# Editing a minibinder against the flagellar protein FliT

The target was the flagellar protein FliT from Halomonas.

Target sequence: MTADAPSPQDVVAGYEALLLQTRRMLEATDRQEWETLVSYESDYVLQTRRLRRLDETVPLTDAHRRRKAELIEHILENNLRVRDRLVVRRDELGELIGTTRRQRNLSRAYGVQPVSTAHLHTPTSDDTSHT

Starting binder sequence: MTKKEILKKVEKLSKKLEKIKKEVEKVKADDKEPKLILQMIIVALETIILIILMKEVTEKDLKDIEKYFKEINENFEILEKYLKEAKEEQN

Predicted structure:
């Protein structure tokens, strides 16, 4: 039996922690620190799962529900921004890897060394206001 | 689709994700591309969870959720192709 039952404050604190985590994820994408972004995966998944269980079991007051809705909107905005930046990075990697695979396949067939890297693609900035 | 049906699909895809993640680690642990695509799937799954468990679900939300499921499946296809090619290169 636990000494402390979970409270509405615990639920709101969980959403605040998740918001902070999504900010760290977004900052990692800004700095192009992709390994750092991947390193946040376990904590992100665990935080969301714990929060889901808390939210299912702890009734909230109207004030706490309004704060939750505000936090969720910011978390979703950050998730969408991270997703958009990952899409751009995936497409960049797809072009680089596609070019490298094509050059590697030609080198196997003809014995020719690949030419250096293809053109850098300038990414388009995305507006993060979705939903 | 109902919230319960959406959650069941999320759980099914989460199990598939864990299986594919282990396969990616076995083949080439150092490649950045499959790790980033795994991250895209994770963010999409967690976004769906946040939408359905943490607010009232609208018709627009259901459209967004279907779009995220489509993205998840496309990214799984990319990972499965990557794994197939990586296994062929090892042999």
């Amino acid at each position: 039996m636990t000494a402390d039952a979970p409270s509405p404050q615990d639920v709101v604190a969980g959403y605040e922690a998740l918001l902070l985590q999504t900010r760290r994820m977004l900052e990692a994408t800004d700095r192009q620190e992709w390994e750092t972004l991947v390193s946040y995966e376990s904590d992100y998944v665990l935080q969301t799962r714990r929060l889901r269980r808390l939210d299912e079991t702890v009734p909230l007051t109207d004030a706490h529900r309004r704060r939750k809705a505000e936090l969720i909107e910011h978390i979703l905005e950050n998730n969408l921004r991270v997703r958009d930046r990952l899409v751009v990075r995936r497409d960049e990697l797809g072009e680089l890897i596609g070019t490298t695979r094509r050059q590697r396949n030609l080198s196997r067939a003809y014995g020719v060394q690949p030419v250096s890297t293809a053109h850098l693609h300038t990414p388009t900035s995305d507006d993060t206001s979705h939903t | 689709m109902t919230k319960k049906e959406i959650l069941k699909k999320v759980e099914k895809l989460s199990k598939k994700l864990e299986k594919i993640k282990k396969e990616v680690e076995k083949v080439k642990a150092d490649d950045k591309e499959p790790k980033l695509i795994l991250q895209m799937i994770i963010v999409a799954l967690e976004t769906i969870i946040l939408i359905i468990l943490m607010k009232e679900v609208t018709e627009k939300d259901l459209k967004d959720i279907e779009k995220y499921f489509k993205e998840i499946n496309e990214n799984f296809e990319i990972l499965e192709k990557y794994l197939k090619e990586a296994k062929e290169e090892q042999n």

All structures and binding outcomes here were predicted by a model, and none was measured in the lab.

## Mutant 1: M54L and E89K

The binder's loop residue M54 rested against target Y15, K68 and I72, while E89, in helix 3, formed a salt bridge with target R104. Predicted engagement of the target waned sharply, and the parent sequence was kept.

The model could not place this mutant reliably. A lysine facing R104 would turn attraction into repulsion, which may have contributed.

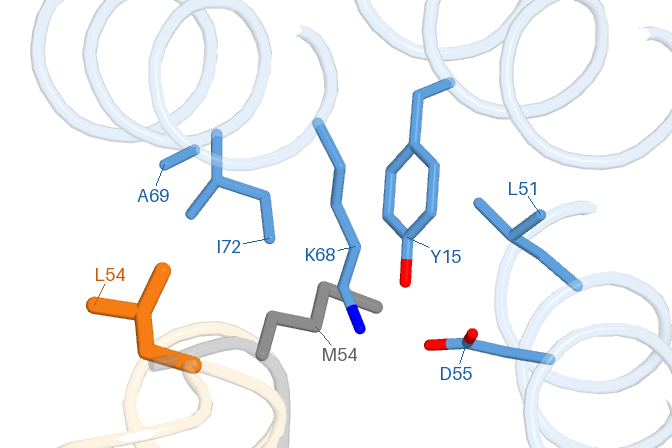
M54L near target Y15, K68 and I72, with the old side chain gray, the new one orange and target residues blue. These views use one predicted model apiece and draw its polar contacts as dashes; a bond that most other predictions lack is treated as absent in the text.

## Mutant 2: M54L and E89L

The same loop edit came with a leucine in place of E89, the partner of target R104. This mutant was predicted to bind less tightly than the parent sequence and was dropped.

L54 held on to target I72 alone, and L89 found no lasting partner. The loss was smaller than in mutant 1, which differed only at position 89, suggesting that a positive charge there cost more than a neutral side chain.

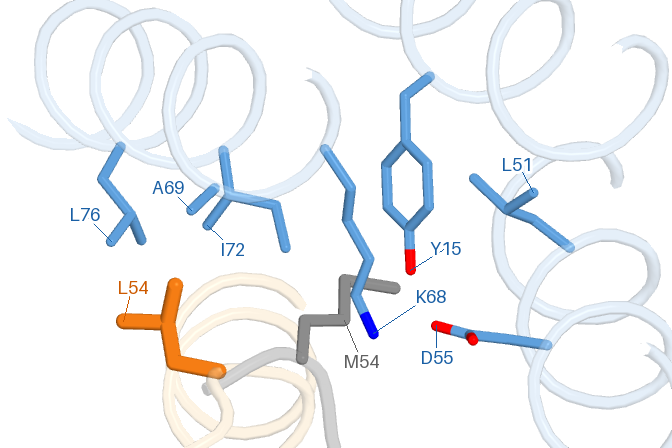
M54L beside target Y15, K68, I72 and L76.

## Mutant 3: L50N and K60M

L50, in binder helix 2, lay against target L76, whereas K60, in helix 3, had no regular contact with FliT. Modeling suggested that the binder lost much of its affinity, so the parent sequence stayed.

No trustworthy complex emerged. Polar asparagine would be a poor partner for a leucine, though K60M could also have mattered.

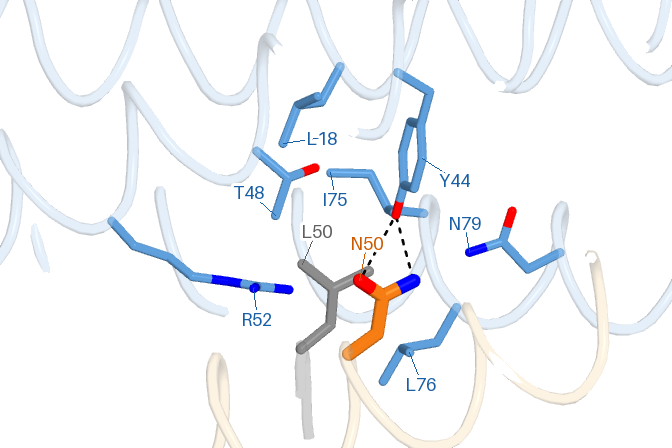
L50N among target L18, I75, L76 and N79.

## Mutant 4: E33N and Q39R

Both edits fell in helix 2, where E33 touched target L93 and Q39 touched target L37 and L86. Here the pair greatly lowered predicted binding and was discarded.

N33 kept L93 and hydrogen-bonded to target R89. R39 reached target M25, L37 and E41 but left L86. Bringing a charge into these partly hydrophobic surroundings may have been costly, but the contacts did not clearly explain so large a loss.

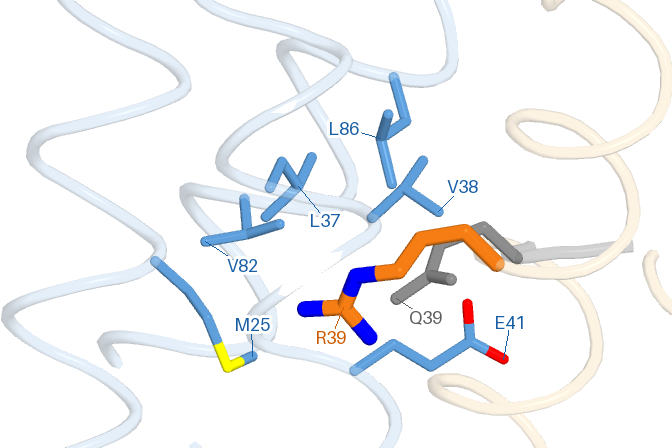
Q39R with target M25, L37, E41 and L86.

## Mutant 5: L53A and E85Q

Binder L53 leaned on target R52 at the end of helix 2, and E85, in helix 3, paired with target R101. The model suggested that the edits severely hindered recognition, and neither was kept.

The binder's placement was too uncertain to read contacts from. Alanine removed most of a side chain and glutamine removed a charge, and either could have weakened the interface.

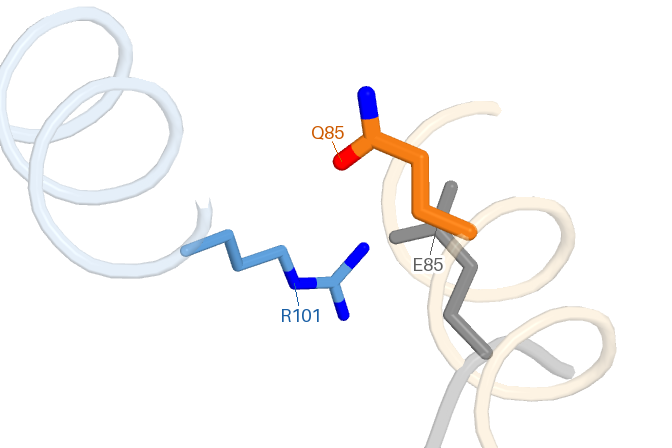
E85Q next to target R101.

## Mutant 6: L7E and K32I

L7, in helix 1, only grazed target R52, and K32, in helix 2, only grazed target E35. Predicted engagement intensified, and this mutant became the parent sequence.

E7 formed a salt bridge with R52, despite sitting near the like-charged target E56. I32 settled against target W34 and E35, plausibly because a branched hydrocarbon suits a tryptophan ring. Elsewhere, binder E18 paired with target R49, binder L50 reached target L18, and binder L53 made a backbone hydrogen bond to target K68. Either edit could have driven the gain.

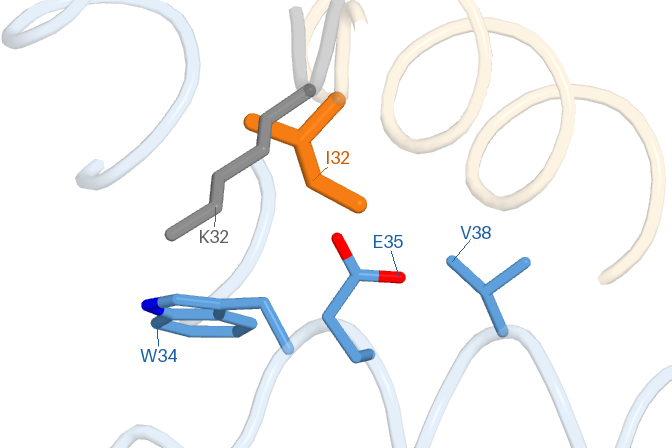
K32I alongside target W34, E35 and V38.

## Mutant 7: L50E and E85K

Binder L50 now nestled among target L18, I75 and L76, and E85 still bridged to target R101. This mutant was expected to bind far less tightly than the parent sequence and was set aside.

The binder moved. E50 gave up the hydrophobic cluster for a hydrogen bond to target Y44, and K85 traded its salt bridge for contact with target T100. Binder K21 also lost its pairing with target E41. Both new charges looked mismatched, one with a greasy patch and the other with an arginine.

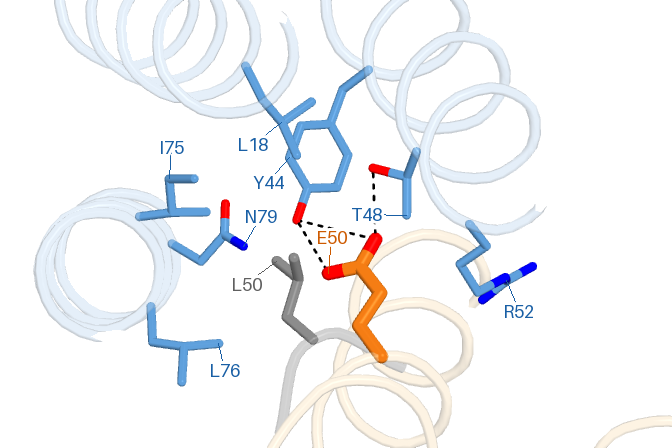
L50E near target L18, Y44, I75 and L76.

## Mutant 8: V43S and E46R

Midway along helix 2, V43 touched target N79, while E46 lay against target Y44 and T48 and hydrogen-bonded to the latter. Modeling suggested a large loss of affinity, and the parent sequence stood.

S43 merely brushed target N79 and R83, R46 kept only Y44, and binder T47 lost its hydrogen bond to N79. A smaller polar residue and a long charged one probably loosened the fit at the center.

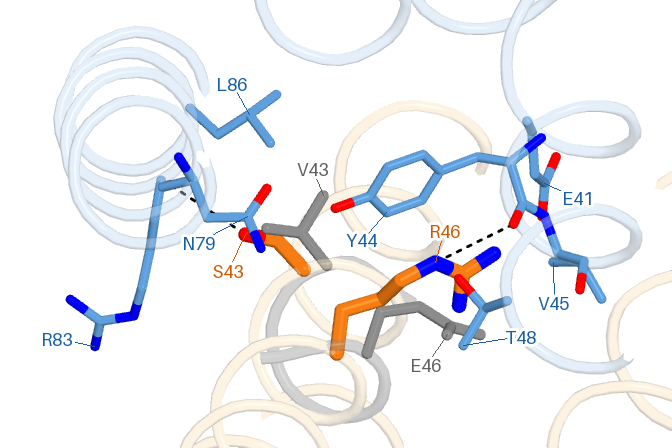
V43S and E46R facing target Y44, T48, N79 and R83.

## Mutant 9: I32Q and E71R

Binder I32 sat against target W34 and E35, and E71, in helix 3, formed a salt bridge with target R83. Here computed binding fell steeply, so both edits were dropped.

The model found no dependable arrangement. Arginine would be expected to repel R83, and glutamine would offer W34 less hydrophobic surface.

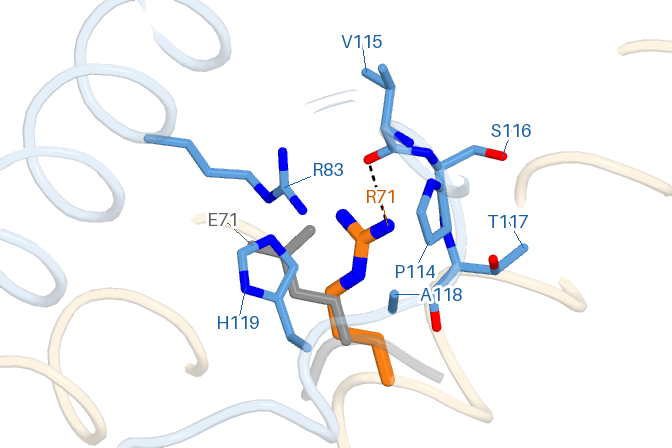
E71R beside target R83 and the stretch from P114 to H119.

## Mutant 10: L53E and K55D

Binder L53 touched target R52 and hydrogen-bonded through its backbone to target K68. K55, in the loop, sat near the similarly charged target R65. The model suggested that recognition was essentially unaffected, and the parent sequence was retained.

E53 made a salt bridge with K68 and binder D55 made one with R65, but E53 also came close to the target's own D55. That repulsion and the lost leucine contact may have offset the new pairs.

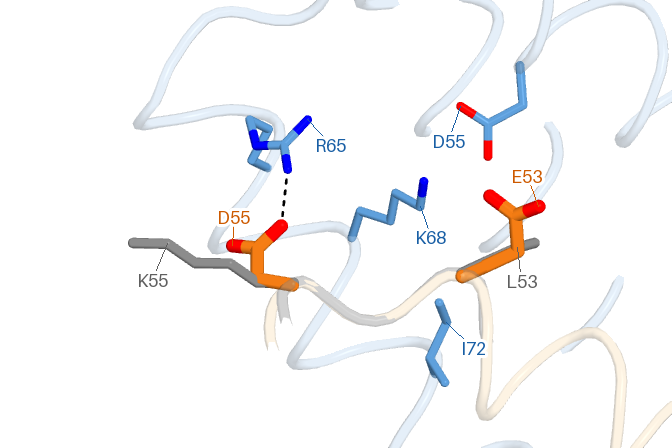
L53E and K55D with target D55, R65 and K68, the old binder laid onto the new pose.

## Mutant 11: L36F and V43E

In helix 2, L36 fitted against target W34 and L86, and V43 against target N79. Predicted engagement waned drastically, and the mutant was discarded.

No reliable complex was obtained. The ring may have crowded the leucine's site, or glutamate may have buried a charge where valine had been.

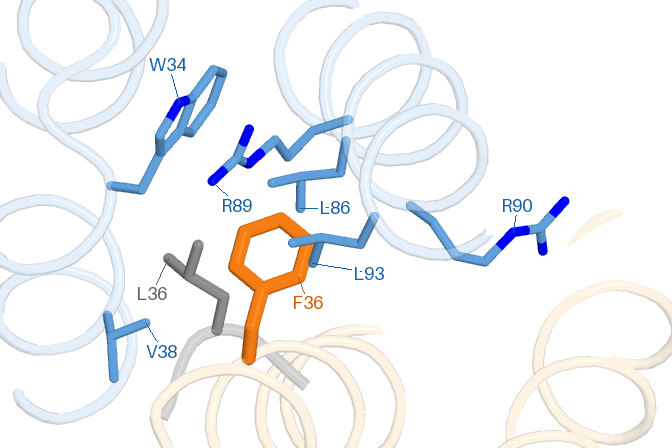
L36F among target W34, L86, R89 and L93.

## Mutant 12: E7K and L53R

Binder E7 paired with target R52 near target E56, and binder L53 contacted R52 and target K68. This mutant was predicted to bind about as tightly as the parent sequence, which stayed in place.

The binder repositioned. K7 had no persistent partner, R53 bridged to E56, and binder E46 took up a salt bridge with R52. These exchanges may have balanced out, suggesting that E7's pairing was replaceable.

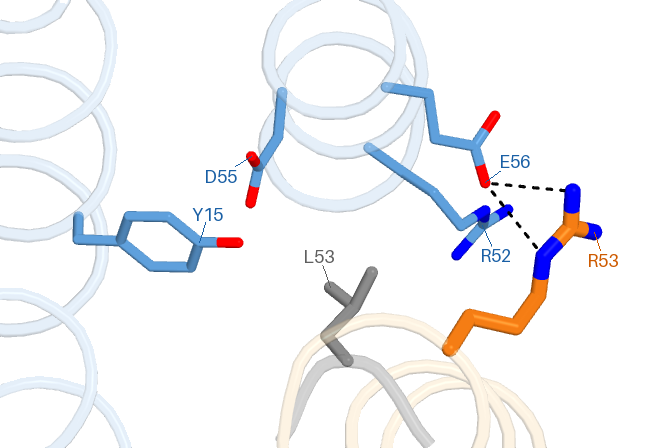
L53R near target R52, D55 and E56.

## Mutant 13: L53V and E71K

These edits replaced L53, the neighbor of target R52 and K68, and E71, the partner of target R83. Modeling suggested that the binder lost a great deal of affinity, and neither edit was carried forward.

V53 hardly reached R52, and K71 made no lasting contact. The binder slid, breaking the salt bridges from its E18 and K21 to target R49 and E41. As in mutant 9, a positive charge at position 71 likely suited R83 poorly, though the shorter valine could share the blame.

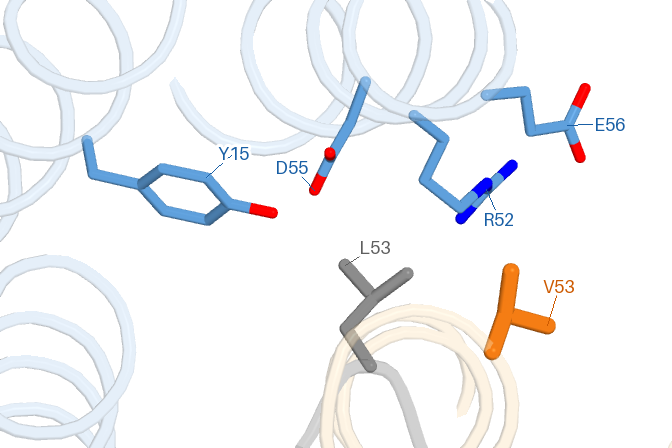
L53V with target Y15, R52, D55 and E56.

## Mutant 14: E46I and T47S

Binder E46 lay against target Y44 and T48, with a hydrogen bond to T48, and T47 hydrogen-bonded to target N79. Here the edits raised predicted binding, and the mutant became the parent sequence.

I46 kept both neighbors without the hydrogen bond, and S47 preserved the bond to N79. As the binder resettled, its I49 met target R52 and its I78 met target R90. Isoleucine may have suited the tyrosine ring and threonine methyl better than a charge did, but its effect was not separated from the serine's.

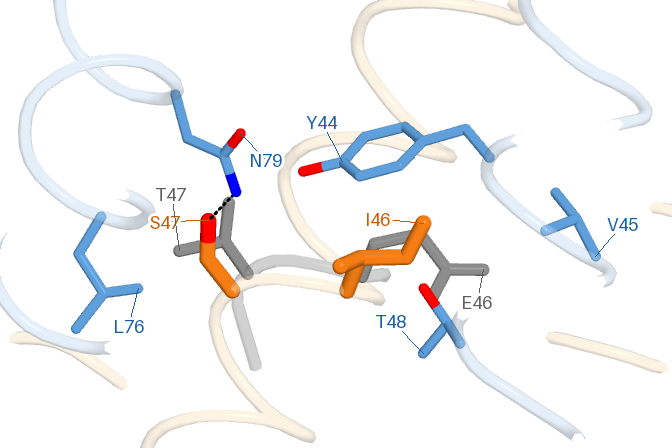
E46I and T47S opposite target Y44, T48 and N79.

## Mutant 15: K21Y and Q39N

K21, in helix 1, formed a salt bridge with target E41, and binder Q39 touched target L37 and L86. The model suggested that the edits hindered recognition, so the parent sequence remained.

Y21 only skimmed E41, while N39 kept both leucine contacts. The binder also moved, bringing its K81 near the positive target R101. The lost salt bridge seemed the likelier cause.

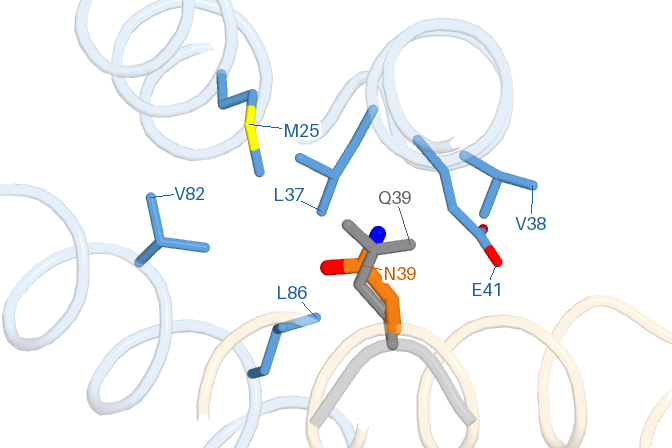
Q39N beside target L37, E41 and L86.

## Mutant 16: L53V and E88W

Binder L53 now touched target R52 and D55 and kept its backbone bond to target K68. E88, in helix 3, had no regular target partner. Predicted engagement waned sharply, and the mutant was dropped.

V53 made only glancing contact with R52 and D55, W88 gained nothing, and binder L50 lost target L18. Valine's short reach and weaker preference for helices could explain this, although an indirect effect of the tryptophan remained possible.

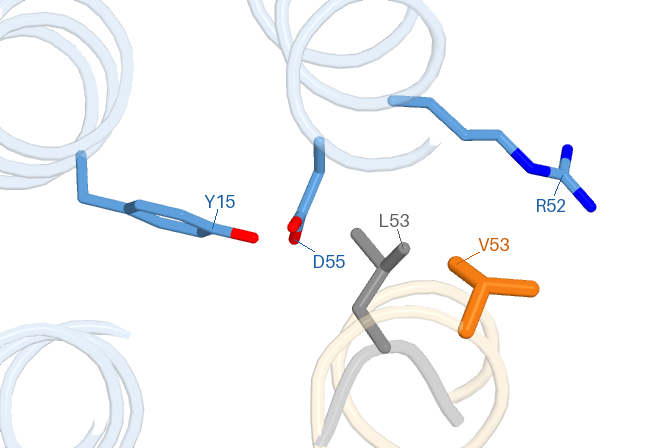
L53V near target Y15, R52 and D55.

## Mutant 17: L36Y and I46H

Binder L36 rested on target W34 and L86, and I46 on target Y44 and T48. This mutant was expected to bind much less tightly than the parent sequence and was not kept.

Both rings added neighbors, with Y36 reaching target R89 and L93 and H46 reaching target V45. However, binder I32 lost target V38, and binder I37 lost target R90. The bulkier, more polar side chains may have nudged the helix out of its fit.

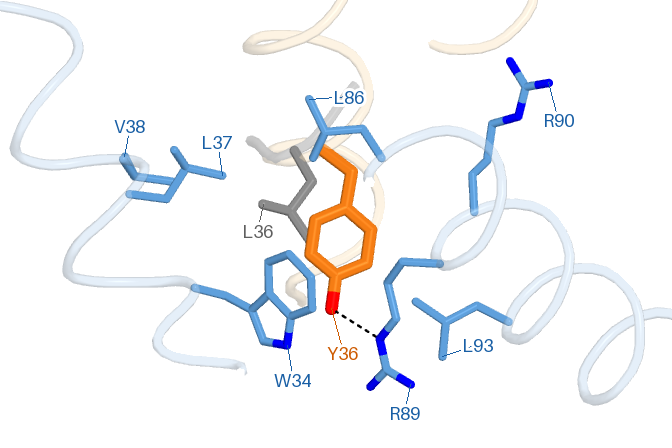
L36Y among target W34, L86, R89 and L93.

## Mutant 18: E33D and L50F

Binder E33 bridged to target R89 and touched target L93, while L50 sat among target L18, I72, I75 and L76. Modeling suggested a large drop in affinity, leaving the parent sequence unchanged.

The shorter D33 kept L93 but lost the salt bridge. F50 retained its neighbors and added target Y15 and T48, yet the binder shifted, perhaps because the ring was too large for the site.

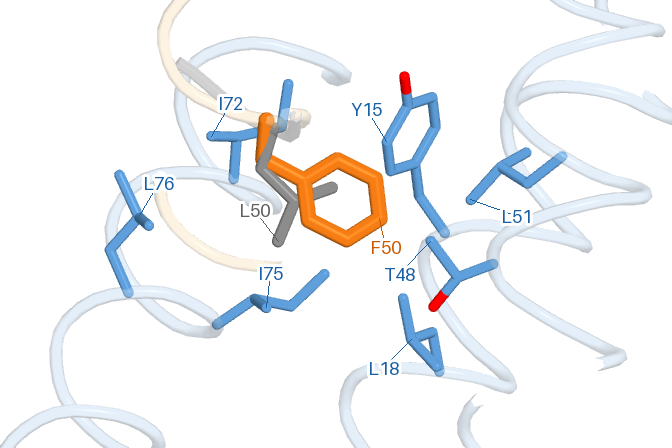
L50F surrounded by target Y15, L18, T48, I72, I75 and L76.

## Mutant 19: Q39R and L50Y

Binder Q39 touched target L37 and L86, and L50 occupied the cluster around target L18 and L76. Here predicted binding fell markedly, and both edits were discarded.

R39 left the leucines and paired with target E41, while binder K21 lost its bridge to that same residue. Y50 hydrogen-bonded to target T48 but lost target I72. The new polar contacts apparently came at the expense of existing ones in a displaced binder.

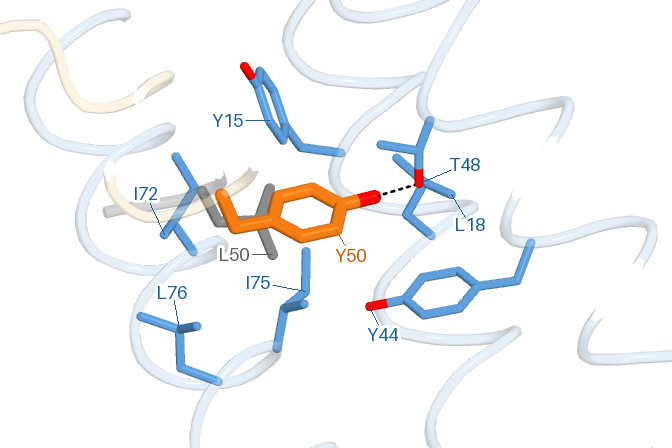
L50Y with target L18, Y44, T48, I75 and L76.

## What FliT wants from a binder

The best design was mutant 14, carrying L7E, K32I, E46I and T47S. It was predicted to bind far better than the starting design, with a confidently modeled interface.

Final binder sequence: MTKKEIEKKVEKLSKKLEKIKKEVEKVKADDIEPKLILQMIIVALISIILIILMKEVTEKDLKDIEKYFKEINENFEILEKYLKEAKEEQN

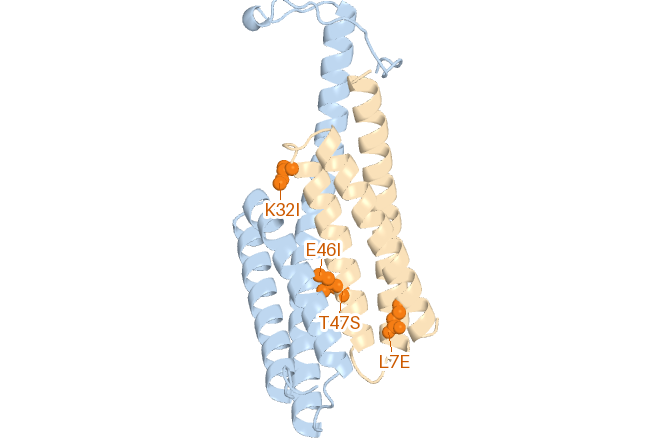
The final complex, with the target pale blue, the binder pale orange and side chains that differ from the start as orange spheres.

Because edits came in pairs, the preferences at individual positions are inferences. The predictions favor a largely aliphatic face on binder helix 2. It runs from I32 and L36 at target W34, through M40 at target L86 and V87 and V43 and I46 at target Y44, to L50 in the cluster of target L18, I72, I75 and L76. They also favor glutamine at binder position 39 and a small hydroxyl side chain at 47 to hydrogen-bond with target N79.

Around this core, the predictions favor complementary charges: binder E18, E33, E71, E85 and E89 opposite target R49, R89, R83, R101 and R104, and binder K21 opposite target E41. Binder position 53 appeared to need length more than a particular chemistry, since mutants with glutamate or arginine there held level while those with alanine or valine fell.

The predictions argue against aromatic rings at binder positions 36 and 50, polar residues at 43 and 50, arginine at 39, and positive charges facing the target's arginines. Extra contacts were of little predicted value when they came with the loss of the existing fit.